The target is a bacterial DUF190 domain-containing protein.

Target sequence: MDGAFLRFYVHEGDRLHGKPAWEWLLARANELGIRGGSAFRAMAGFGQHRVLHEDRFFELAGTLTVEVEFIVDDAEAQRLLDIVAQEKLRVFYARIPASFGVIEG

Starting nanobody, numbered sequentially along the chain: QVQLVESGGGLVQAGGSLRLSCAASGFTYPIDIMRWYRQAPGKEREWVAAIYVSDGATYYADSVKGRFTISRDNAKNTVYLQMNSLKPEDTAVYYCNVRTRRRDGDTDDYWGQGTQVTVSA

Folding the sequences together gives this model.
Amino acid sequence: MDGAFLRFYVHEGDRLHGKPAWEWLLARANELGIRGGSAFRAMAGFGQHRVLHEDRFFELAGTLTVEVEFIVDDAEAQRLLDIVAQEKLRVFYARIPASFGVIEG
Amino acid sequence: QVQLVESGGGLVQAGGSLRLSCAASGFTYPIDIMRWYRQAPGKEREWVAAIYVSDGATYYADSVKGRFTISRDNAKNTVYLQMNSLKPEDTAVYYCNVRTRRRDGDTDDYWGQGTQVTVSA
């Protein structure tokens, strides 16, 4: 089956509809019938707007990136992106063409 | 027993129109998405259009956007594909696909046998 590997990058402290953005995104995808998704908390990172610095003594809640990932067909990818686009949160994402399937036992 | 029966295929000249239908029956779980795919000889099957049952939202592949329209009849579990301004490159076997979804989120896909569409120059 052809589709995409869909990856969203949100901040740990970003919130949507009263919950963390990564949690909202997983729940919303599940409601749309997407079969699975995963959220991965970055241990460290930077983006285009980040200044390199050494801050060894503080871990600030909400400053780290959470990657939220799905394997989807093309209709699912378009629908989820449309739903996220309706929110007031600026979200970087990648849509990577992919072939995928289930190996039957 | 689940059944998907496509109809409406045929031979048409470039610039012409066809309307495909897919009648869906025998499903145990609610239908979540109804879709059309197509496969030309020697090529991989490609997605064409989708309609979500919950809110009627529609989505299209770039190659058919503006020319094809997907719609459905809730009372009959039937999905349609109106194909206008047909081109020779639209020649393919067109397949209906239906996805069902359980309350726990588990999904299953079902495929029809296909209907041939041939667009002559």

All structures and binding effects described here were predicted by computation, and none was measured in an experiment.

The first step, T107I in the binder's CDR3, was predicted to weaken binding. The threonine had rested against the target's R35 and formed a hydrogen bond with it. Isoleucine keeps the branched shape but lacks the hydroxyl, which may have mattered in this design, although the variant could not be placed reliably on the target. The starting design remained the parent.

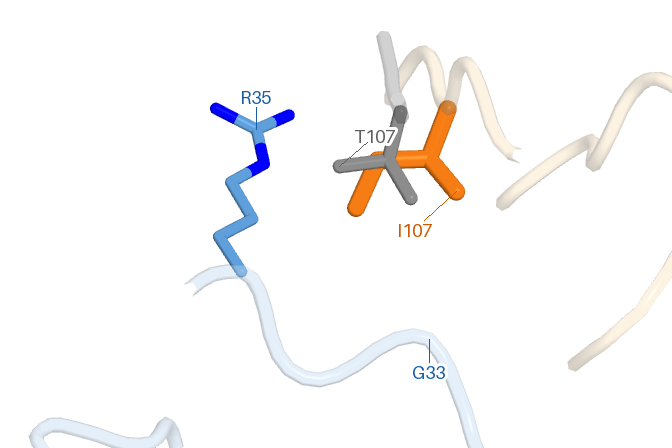
T107I beside target G33 and R35, with the old side chain in gray, the new one in orange and target residues in blue. Each close-up shows one of several predicted models, with close polar atoms joined by dashes; only those that persist from model to model count as bonds in the text.

With Y59H in CDR2, the nanobody underperformed in silico, and the edit was dropped. The tyrosine had lain against Q78 and R79 on a target helix. Histidine, smaller and more polar, would probably cover less of those long side chains, but no dependable complex emerged to show this.

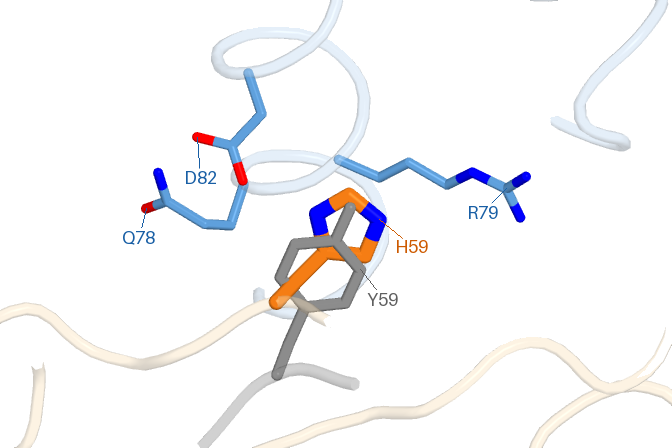
Y59H with target Q78, R79 and D82.

D55L, also in CDR2, was predicted to be deleterious. The aspartate had formed a salt bridge with target R79, a pairing that leucine cannot offer despite its similar size. The variant's binding mode was uncertain, so the missing charge was only the likely cause. D55 stayed.

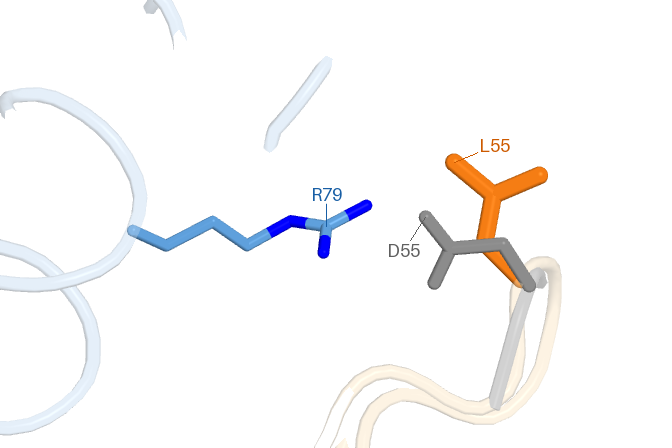
D55L near target R79, with the variant laid onto the parent's pose.

Next came Y52H in CDR2, which gave a nanobody predicted to bind more weakly. Like Y59, this tyrosine had leaned on target R79, whose flat guanidinium group and aliphatic stem both make good partners for an aromatic ring. The smaller imidazole may have offered too little surface, though its placement was unresolved. The parent was unchanged.

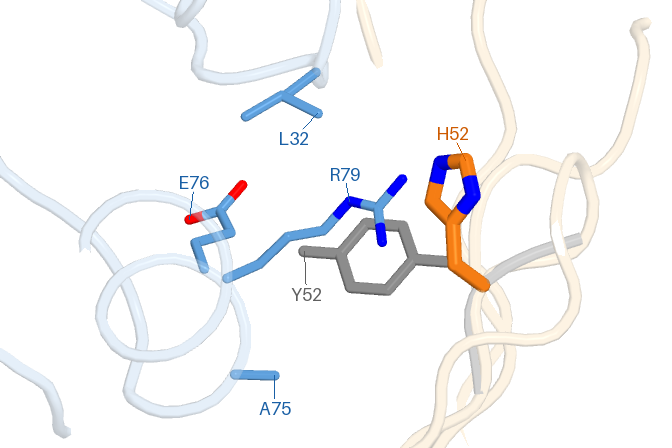
Y52H among target L32, A75, E76 and R79, with the variant superimposed on the parent's pose.

The CDR1 edit D32I was predicted to strengthen binding. The aspartate had only grazed target G33, and the isoleucine made similarly light contact with target L32 and G33. More changed elsewhere: binder Y59 now touched and hydrogen-bonded to target D82, and binder R101 gained a hydrogen bond to target N30. Removing a charge from beside a leucine and a glycine may have let the surfaces settle together, since the isoleucine's own contacts seemed too slight to explain the gain. This variant became the parent.

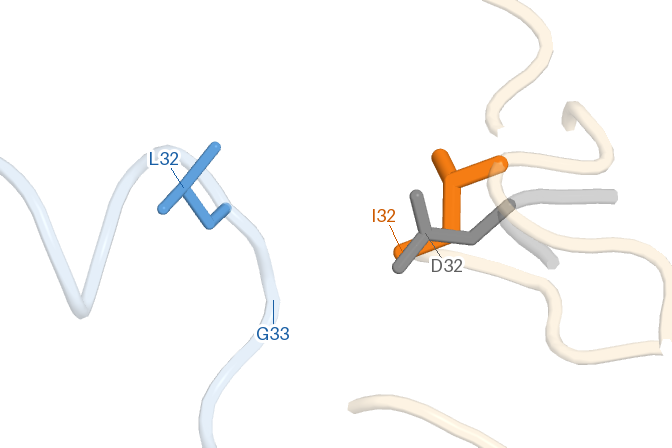
D32I next to target L32 and G33.

In the following step, Y59Q, the nanobody was predicted to bind far more weakly. In the new parent, Y59 lay along target Q78, R79 and D82 and hydrogen-bonded to the latter two. Glutamine can also form hydrogen bonds, but it has neither the reach nor the broad face of tyrosine, and the variant found no convincing position. Together with the histidine result, this suggested that polarity alone was insufficient here. Y59 was retained.

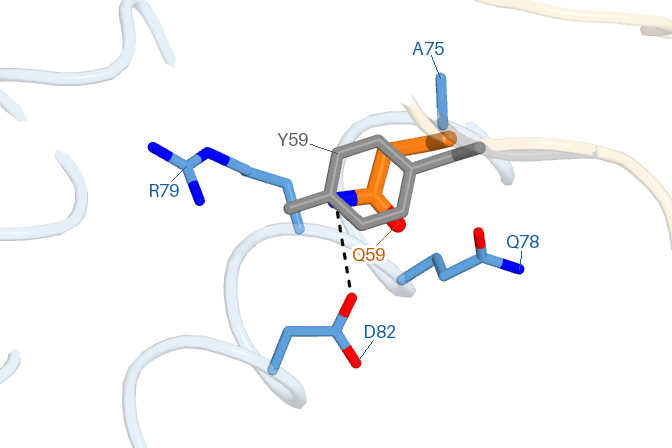
Y59Q with target A75, Q78, R79 and D82.

R99Y, in CDR3, underperformed the parent in silico. The arginine had formed salt bridges with target D73 and E76, despite sitting near the positive charge of target R35. Tyrosine instead lay against that arginine and hydrogen-bonded to the backbone of target G33. Elsewhere, the binder's own R35 came close to the target's R35, binder Y59 lost its hold on target D82, and binder R101 lost a hydrogen bond to the backbone of target E31. The new contacts apparently could not repay these losses and the missing salt bridges, and the edit was discarded.

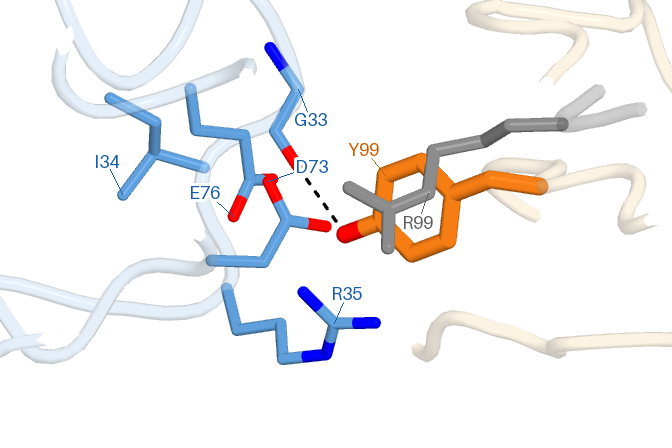
R99Y amid target G33, I34, R35, D73 and E76.

At the same position, R99Q was predicted to weaken binding severely. Glutamine is polar and flexible, but it is shorter than arginine and has no charge to pair with target D73 and E76. No trustworthy complex was obtained. As both neutral replacements had cost something, the attraction to the acidic pair probably outweighed any repulsion from target R35, and R99 was kept.

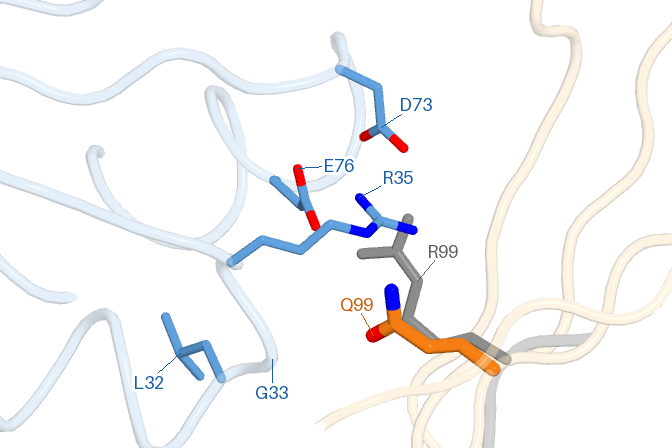
R99Q with target L32, G33, R35, D73 and E76.

Y52E was predicted to be strongly deleterious and was set aside. A glutamate might seem a natural partner for target R79, but binder D55 already served that role. The edit removed the ring lying against the arginine and put another negative charge in the neighborhood of target E76. Either change could have been costly, and the modelled complex was too uncertain to separate them.

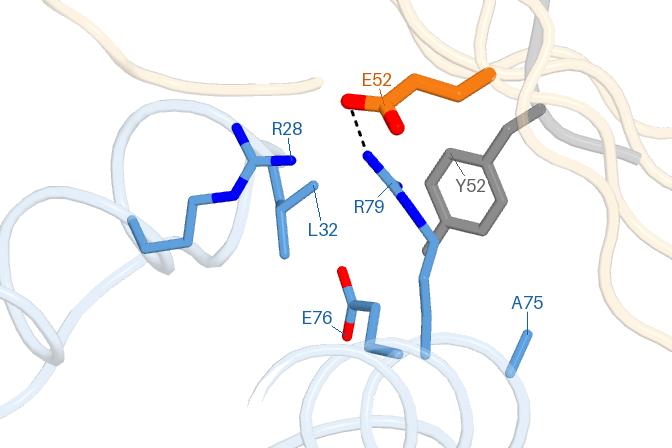
Y52E with target R28, L32, A75, E76 and R79.

The variant carrying A50Y in CDR2 underperformed by a wide margin in silico. The alanine had just brushed target A75. Such a light contact can look like room to grow, but a methyl group facing another methyl group may leave no space for a ring. Crowding was a plausible explanation, unconfirmed because the variant had no well-defined placement. The parent kept its alanine.

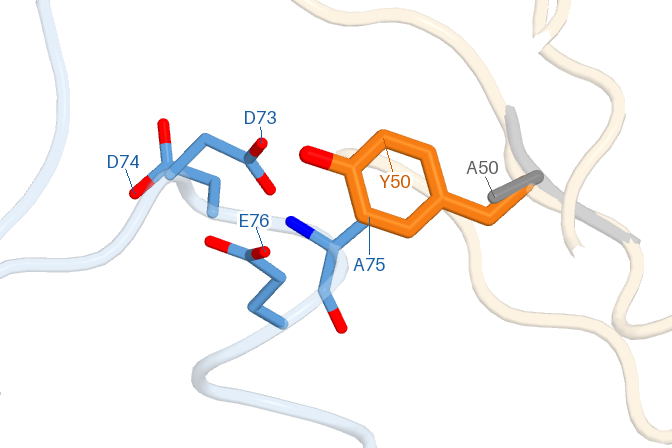
A50Y facing target D73, D74, A75 and E76, with the variant laid onto the parent's pose.

Y52M was predicted to be roughly neutral. The nanobody, however, adopted a different pose, in which the methionine lay against target R28 and E31, whereas the tyrosine had contacted R79. The similar outcome therefore did not show that a flexible, nonpolar chain could do the ring's job in the original arrangement. The edit was not carried forward.

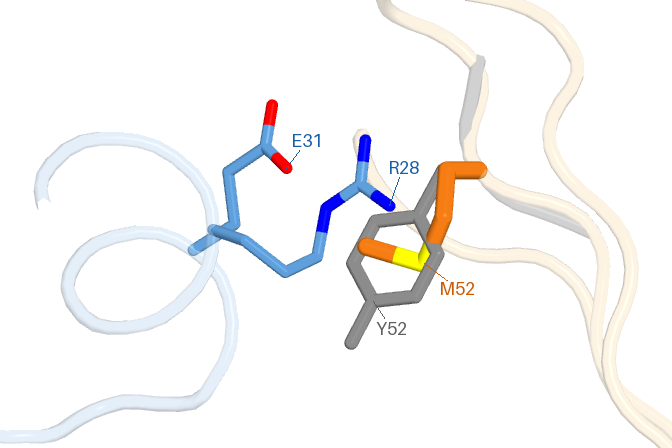
Y52M near target R28 and E31, with the parent laid onto the new pose.

With Y52W, the nanobody outperformed the parent in silico. Tryptophan preserved the contact with target R79, spread onto A75 and E76, and hydrogen-bonded to the backbone of target L32. Its fused rings and indole NH thus seemed well suited to spanning the two target helices. In CDR3, R99 gained a hydrogen bond to the backbone of target G33, while R101 gave up its hydrogen bond to N30 and its contacts with E31. The variant became the new parent, carrying D32I and Y52W.

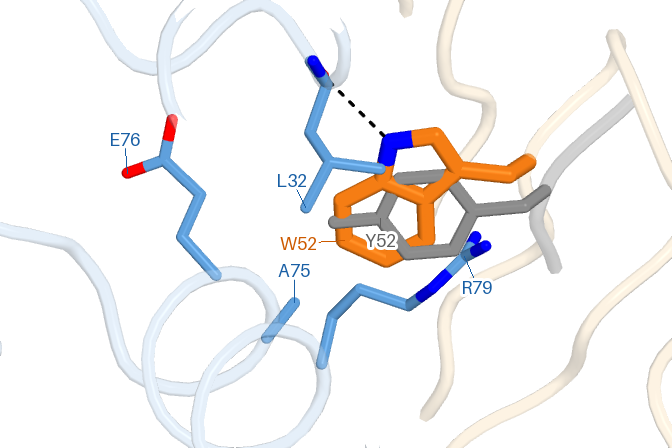
Y52W among target L32, A75, E76 and R79.

Two residues along in CDR2, S54F was predicted to be beneficial. The serine had made no lasting contact with the target, whereas the phenylalanine settled against target L32. Covering this leucine with a nonpolar ring probably extended the hydrophobic contact beside W52, enough to offset the loss of the hydrogen bond between binder Y59 and target R79. F54 joined I32 and W52 in the parent.

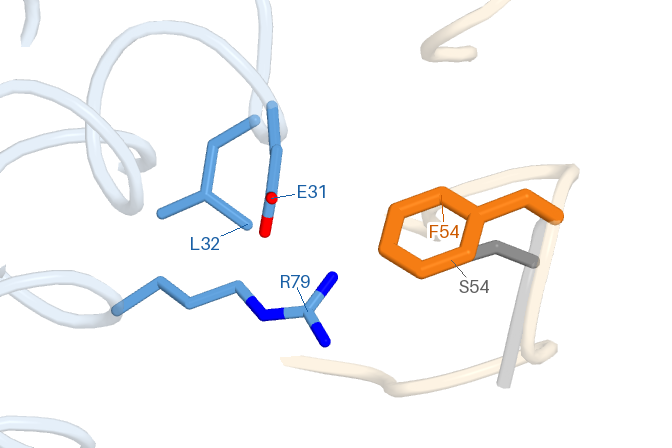
S54F with target E31, L32 and R79.

T107I was then applied to this parent and was predicted to leave binding essentially unchanged. The threonine had hydrogen-bonded to target R35. The isoleucine lay against target G33 and R35 and formed a hydrogen bond to R35 through its backbone, apparently an even trade. The same edit had been unfavorable in the starting design, so its effect depended on the rest of the binder, perhaps because the altered CDR1 and CDR2 now steadied the complex. T107 remained.

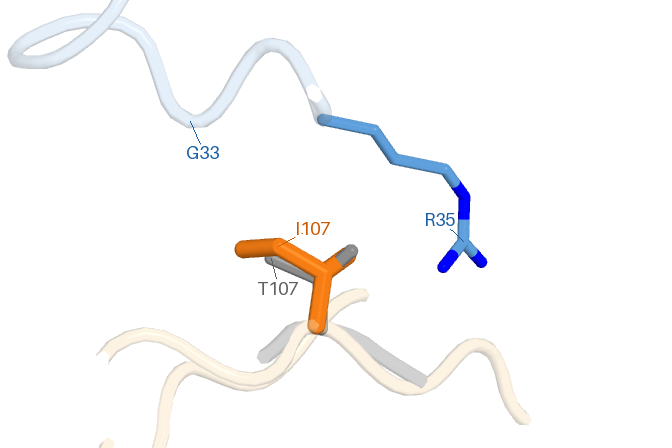
T107I in the later parent, beside target G33 and R35.

W52F gave a nanobody predicted to bind much more weakly. Phenylalanine still touched target L32 and R79, but it lost the contacts with A75 and E76 and had no donor for the hydrogen bond to the L32 backbone. Binder T107 picked up a contact with target G33, evidently small compensation. An aromatic ring alone did not appear to be enough: the size of the indole, its NH, or both seemed to matter. Tryptophan was kept.

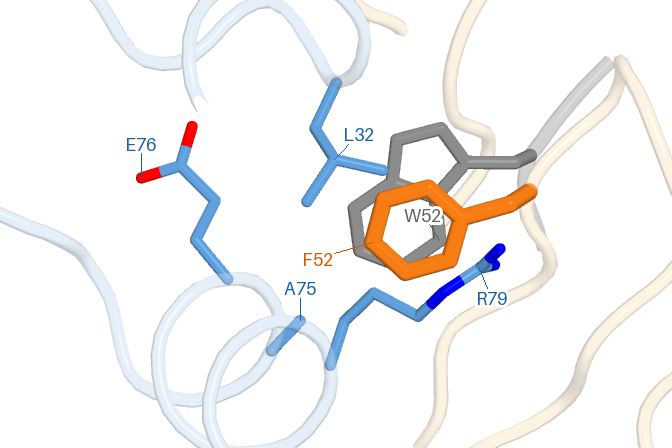
W52F among target L32, A75, E76 and R79.

The CDR1 edit I33L was predicted to be neutral. The isoleucine had only skimmed target L32, and the leucine had no consistent contact with the target, although binder Y59 regained its hydrogen bond to target R79. This marginal position seemed to accept either isomer, and the parent stood.

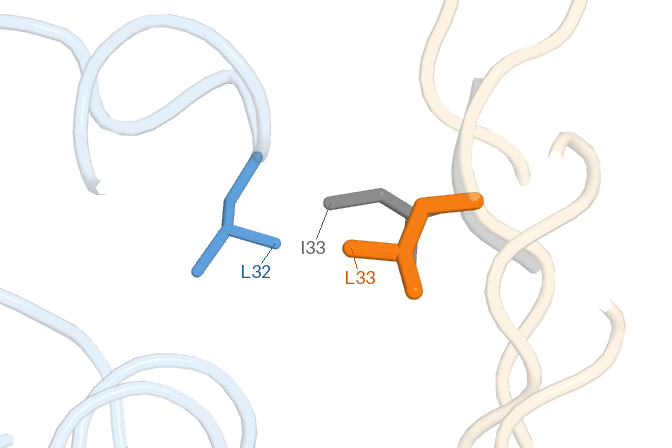
I33L near target L32.

R103P in CDR3 performed about as well as the parent in silico. Neither arginine nor proline engaged the target in a sustained way. Proline removes a charge and restricts the backbone, yet the loop appeared to tolerate both changes at this spot. The edit was not adopted.

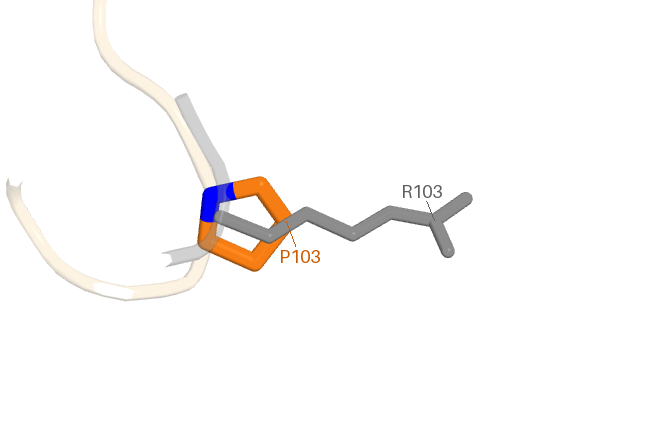
R103P, with no target residue close enough to be drawn.

Y29D, in CDR1, was likewise predicted to have no appreciable effect on binding. Neither residue held a contact with the target, although binder I32 now sat more fully against target G33. Even this drastic change of chemistry probably mattered little because it lay away from the interface, and Y29 stayed.

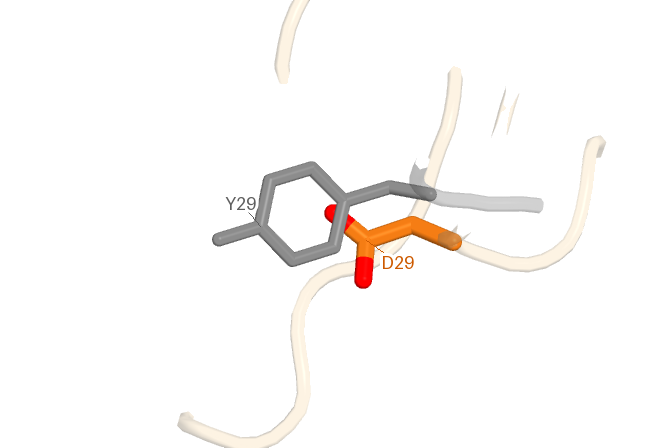
Y29D, with no target residue near enough to be shown.

The best design overall carried D32I, Y52W and S54F. It was predicted to bind far more tightly than the starting nanobody, although its modelled interface was only moderately certain.

Final sequence: QVQLVESGGGLVQAGGSLRLSCAASGFTYPIIIMRWYRQAPGKEREWVAAIWVFDGATYYADSVKGRFTISRDNAKNTVYLQMNSLKPEDTAVYYCNVRTRRRDGDTDDYWGQGTQVTVSA

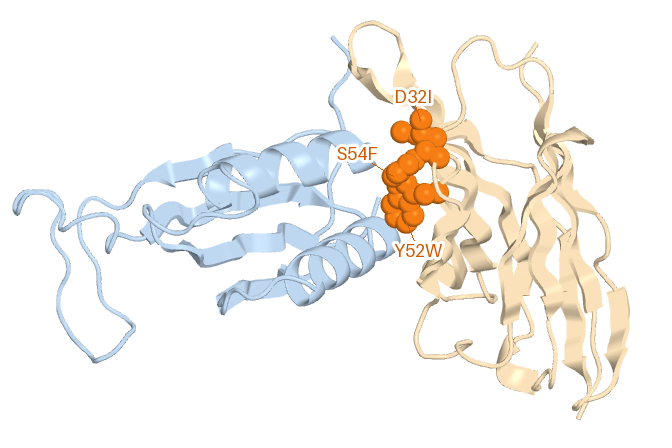
The final complex, with the target in pale blue, the binder in pale orange and the side chains that differ from the start as orange spheres.

Taken together, the predictions favored a binder that covered target L32 and the helix face from A75 to D82 with large aromatic side chains. Position 52 did best with tryptophan, which reached A75, E76 and R79 and hydrogen-bonded to the L32 backbone. Phenylalanine at 54 covered L32, tyrosine at 59 lay along Q78, R79 and D82, and isoleucine was preferred to aspartate at 32. Framework W47 also rested on target D74, A75 and Q78, but it was never varied.

Around these contacts, the predictions favored complementary charges: aspartate at binder position 55 for target R79, and arginine at 99 for target D73 and E76. Salt bridges from binder R35 to target D73 and from binder D109 to target R35 added to the modelled network, though their contributions were untested. The predictions disfavored a bulky ring at 50, histidine, phenylalanine or glutamate at 52, smaller polar residues at 59, and loss of the charge at 55 or 99. Positions 29, 33 and 103 tolerated the replacements tried, while 107 accepted isoleucine only after the other changes were in place.